Side-chain swaps in a nanobody against inosine triphosphate pyrophosphatase

The target is a eukaryotic inosine triphosphate pyrophosphatase: MTEARHQVNFITGNANKLSEVKAILEPAISVTNQSLDLVEIQGTLEEVTIDKCRRAAELVGGPVLVEDTCLCFDALQDLPGPYIKWFLGSIGHEGLNNMLLAYEDKGAKAVCTFGYSAGPGHEPILFQGITHGKIVPARGPSNFGWDPIFEYEGKTYAEMDKAEKNKISHRSRALAKLQEWFAKEMTA

The starting nanobody, numbered sequentially along its chain: QVQLQESGGGLVQPGGSLRLSCAASGGIDRGDFLSWVRQAPGEGREWVSSISYSSRHIFYADSVKGRFTIARDNVKNTLYLLMDSLKSDDTAVYYCAKPGLSKEADDFDHWGQGTQVTVSS

All structures and outcomes here are computed predictions, and none is a measurement.

Mutant 1. F33L, P99W and F108I together are expected to hurt badly relative to the starting design. The binder's Phe33, Pro99 and Phe108 all lie against target Phe144. Leu33 and Trp99 still reach that ring, but Leu33 loses target Leu88 and Gly89, and Ile108 leaves Phe144 altogether. A loosened aromatic cluster is a plausible cause.

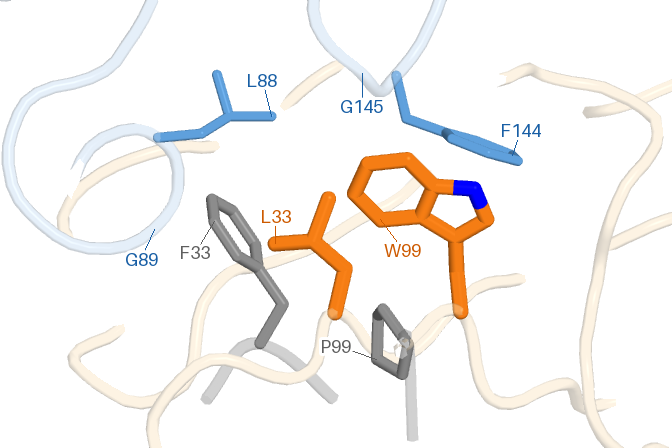
F33L and P99W beside target Leu88, Gly89 and Phe144, with old side chains gray, new ones orange and target residues blue. These views use one predicted model apiece and draw its polar contacts as dashes; only those that persist from model to model count as bonds in the text.

Mutant 2. R30S, in CDR1, is expected to make little difference. Arginine and serine both only graze target Trp86, so the long, charged side chain seems to add little. The starting design remains the current lead.

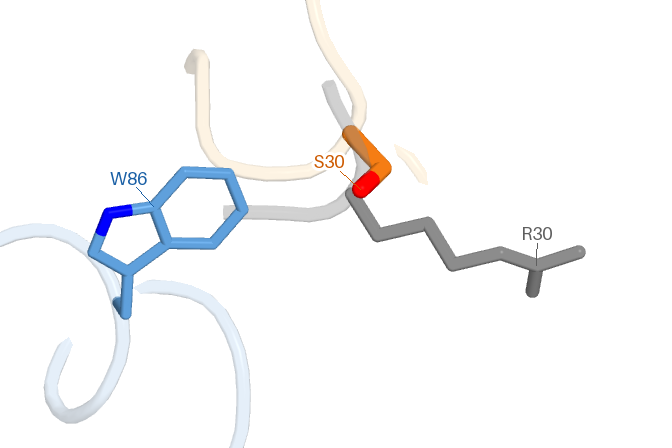
R30S beside target Trp86.

Mutant 3. Combining D29G, A105S and F108W is expected to hurt severely. In the current lead, Asp29 forms a salt bridge with target Lys85 and rests on Trp86, while binder Ala105 skims the surface and Phe108 meets target Phe144. The mutant cannot be placed reliably, so a lost charge pair or an oversized ring is only a guess at the cause.

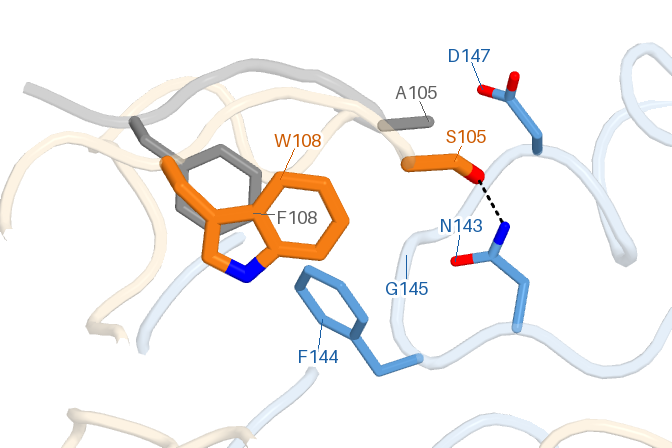
A105S and F108W near target Asn143, Phe144 and Asp147.

Mutant 4. With D29F, P99G and L101D, the expected result is a draw, and the current lead stands. Phe29 and Gly99 give up their predecessors' steady contacts. Asp101 adds a salt bridge to target Lys85 where leucine offered only packing, though it sits near the like charge of target Glu40. Gains and losses may be cancelling.

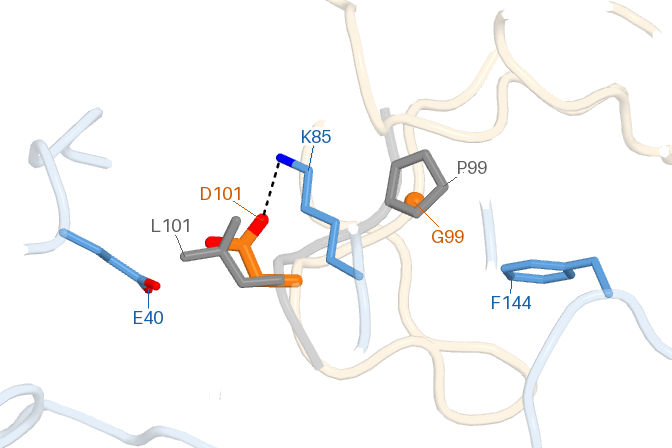
L101D and P99G with target Glu40, Lys85 and Phe144.

Mutant 5. The swaps G31E, K103W and H110K are expected to hurt. Glu31 gains a salt bridge to target Lys85, and position 110 stays peripheral. Trp103 extends its reach to target Gly89 and Phe144 but loses the main-chain hydrogen bond that Lys103 makes with target Trp146. That bond may be worth more than the extra packing.

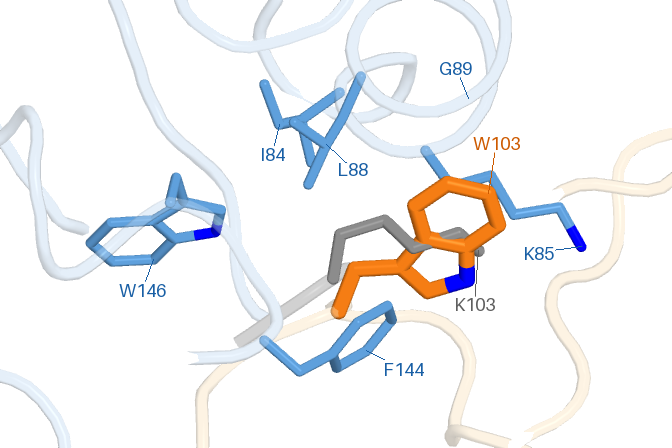
K103W among target Lys85, Leu88, Phe144 and Trp146.

Mutant 6. P99S, in CDR3, is expected to help, and this mutant becomes the current lead. Serine lies against target Phe144 as proline does, while framework Trp47 slips off that ring, so the contacts do not explain the gain. Removing proline's backbone constraint may let the loop settle more comfortably.

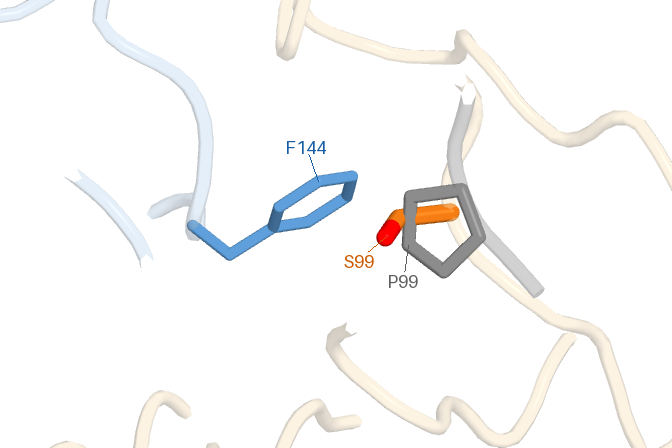
P99S beside target Phe144.

Mutant 7. Adding F59L, S102T and A105W to the current lead is expected to hurt a great deal. Leu59 keeps target Phe144 but loses His93 and Asn143. In CDR3, Trp105 meets target Asn143 and Phe144 in place of Asp147, and Thr102 trades target Thr69 for Lys17. Binder positions 102 and 103 both lose their backbone hydrogen bonds to target Trp146, suggesting that added bulk displaces the loop.

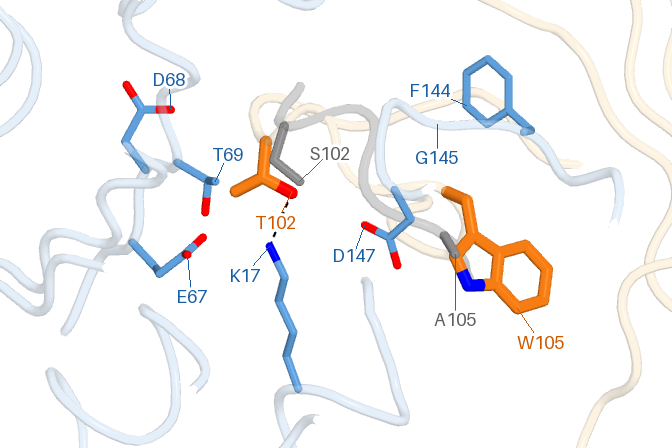
S102T and A105W with target Lys17, Thr69, Phe144 and Asp147.

Mutant 8. D109T alone is expected to hurt. Asp109 only brushes target Gly13 and Ser35, and threonine does much the same, also skimming Asn14. These contacts offer no clear reason; the aspartate may matter for the loop's shape or charge.

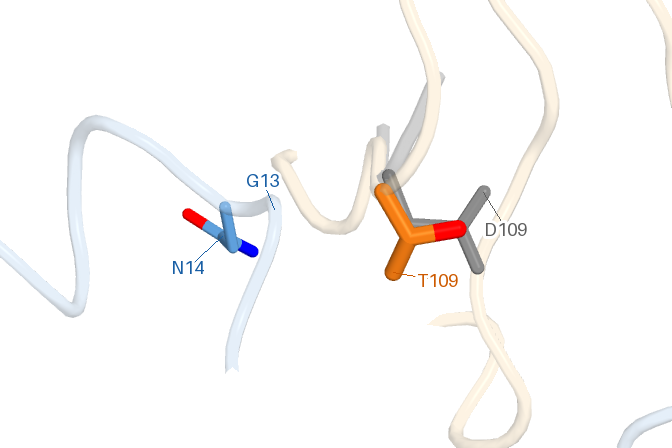
D109T near target Gly13 and Asn14.

Mutant 9. No real change is expected from A105G, and the current lead stays. Ala105 rests against target Asp147, whereas glycine makes only glancing contact with Asn143 and Gly145. The methyl group appears dispensable.

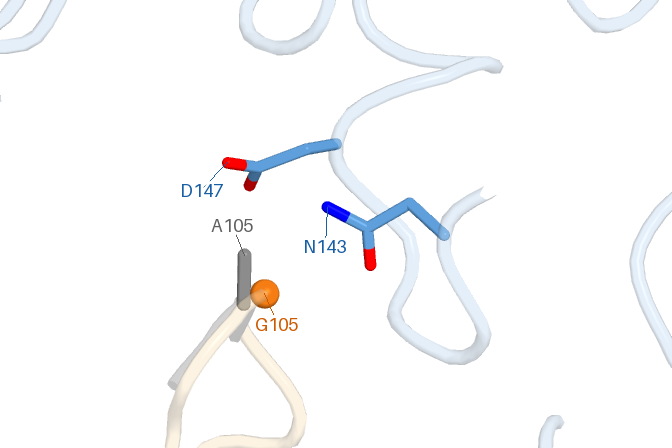
A105G with target Asn143 and Asp147.

Mutant 10. Together, L101D, S102A and E104I are expected to hurt. Glu104 hydrogen-bonds to target His170 and forms a salt bridge with Arg171; isoleucine can do neither and lies against target Asp147. Ala102 loses the backbone bond to target Trp146, and Asp101 makes no salt bridge to target Lys85 here. Lost polar anchoring is a likely cause, though the swaps cannot be separated.

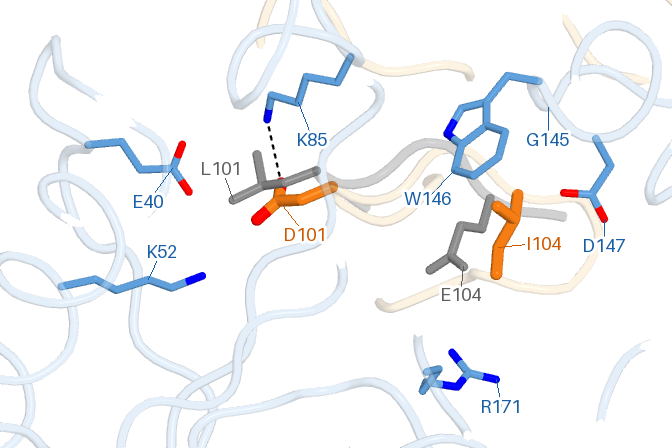
E104I and L101D with target Lys85, Trp146, Asp147 and Arg171.

Mutant 11. The single swap D106G is expected to hurt. Asp106 hardly meets target Asn14 and Asn16, and glycine actually gains a backbone hydrogen bond to Asn14. The contacts therefore leave the loss unexplained, although a floppier CDR3 is one possibility.

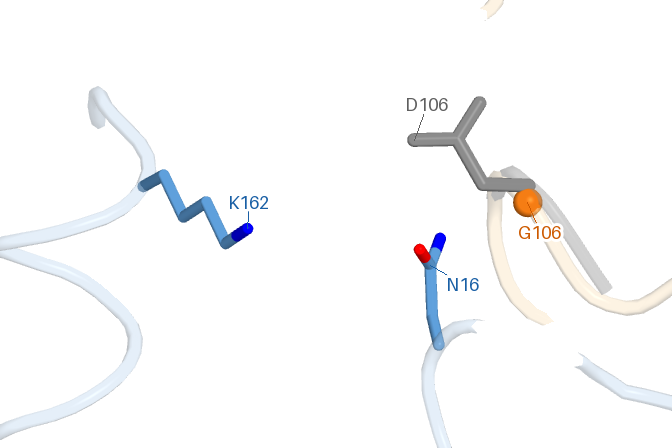
D106G near target Asn16 and Lys162.

Mutant 12. D29L, F33M and F59M are expected to hurt substantially. Leu29 loses the hold on target Lys85 and Trp86, salt bridge included. Both methionines still reach target Phe144, but Met33 lets go of target Leu88, and Met59 of target His93 and Asn143. Flexible chains may stand in poorly for flat rings, though the lost charge could matter as much.

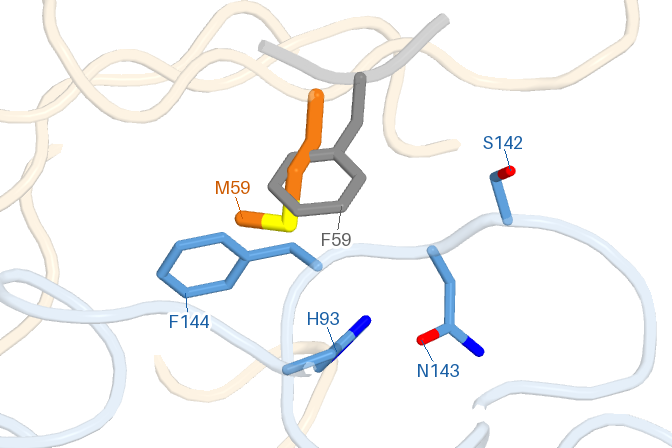
F59M beside target His93, Asn143 and Phe144.

Mutant 13. The set D32G, F59L and D109T is expected to hurt greatly. It removes the salt bridge from Asp32 to target Lys85 and the ring that covers target His93, Asn143 and Phe144, and D109T is already unfavorable alone. No dependable bound arrangement emerges, so the new contacts are unknown.

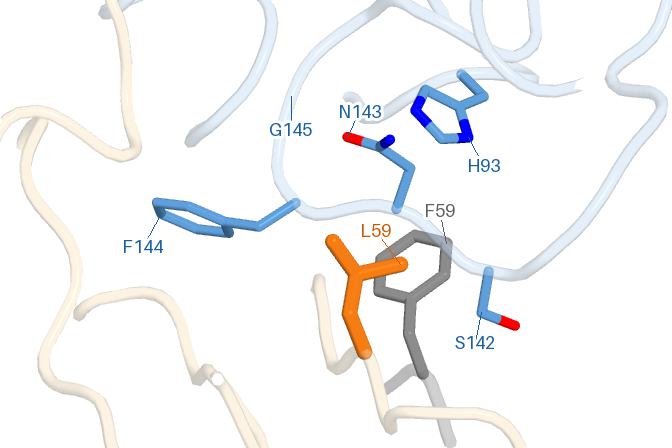
F59L with target His93, Asn143 and Phe144.

Mutant 14. On its own, S52K in CDR2 is expected to hurt severely. Ser52 just reaches target Gly89, and with lysine there the nanobody has no trustworthy placement. Probably this spot lacks room for a long, charged side chain; a light contact need not mean free space.

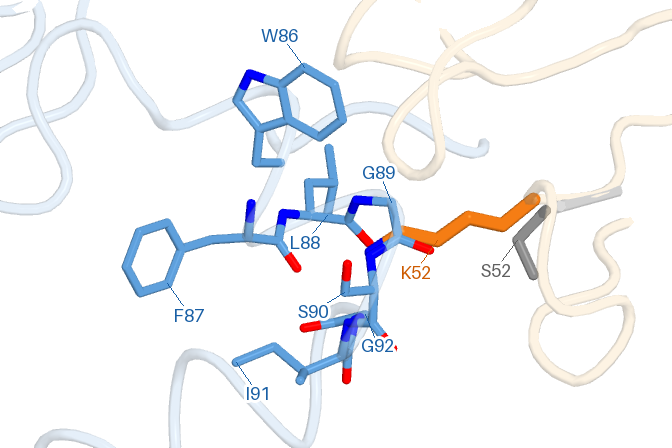
S52K, laid onto the current lead's pose, near target Leu88, Gly89 and Ser90.

Mutant 15. L101D, K103G and A105G together are expected to help greatly, and all are carried forward. Asp101 forms a salt bridge with target Lys85 despite nearby Glu40. Gly103 sheds the lysine's packing against target Lys85 and Leu88 but keeps the main-chain bond to Trp146, and Gly105 now hydrogen-bonds through its backbone to target Asp147. Plausibly, removing a positive charge beside Lys85 complements the new acid while the glycines let the loop fit closely. No single swap can take the credit: A105G alone is neutral, and the others are never isolated.

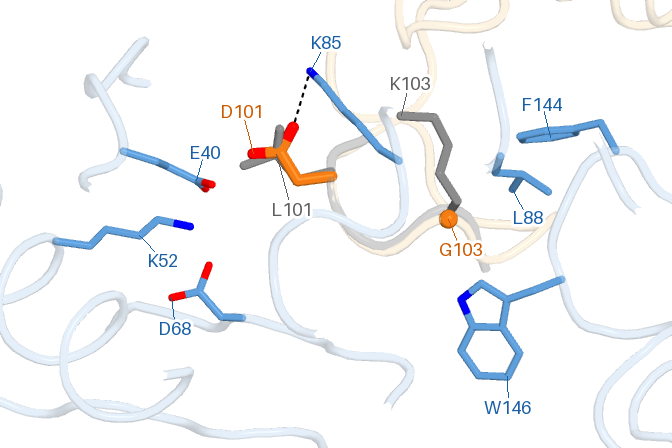
K103G and L101D with target Glu40, Lys85, Leu88 and Trp146.

The best design overall carries P99S, L101D, K103G and A105G, and is predicted to be far better than the start, with a confidently modelled interface: QVQLQESGGGLVQPGGSLRLSCAASGGIDRGDFLSWVRQAPGEGREWVSSISYSSRHIFYADSVKGRFTIARDNVKNTLYLLMDSLKSDDTAVYYCAKSGDSGEGDDFDHWGQGTQVTVSS

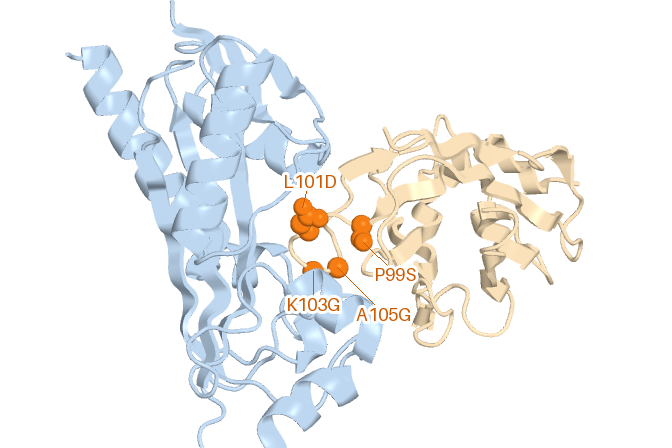
The final complex, with the target pale blue, the binder pale orange and side chains that differ from the start as orange spheres.

The predictions favor a binder that surrounds target Phe144 with aromatic rings and answers target Lys85 with acids. Binder Phe33, Phe59 and Phe108 supply the rings, and Asp29, Asp32 and Asp101 the acids. Further polar anchors come from binder Glu104, paired with target His170 and Arg171, and binder Asp107, paired with target Asn14 and Lys17. Elsewhere in CDR3 the predictions favor small residues: serine over proline at 99, and Ser102, Gly103 and Gly105 where backbone hydrogen bonds join the loop to target Trp146 and Asp147.

They disfavor lysine at binder position 52, glycine at 106 and threonine at 109, even though the original residues there scarcely meet the target. On the less direct evidence of combined swaps, they also argue against tryptophan at 103 or 105, aliphatic replacements for the interface phenylalanines, and removing the acids that pair with target Lys85 and Arg171.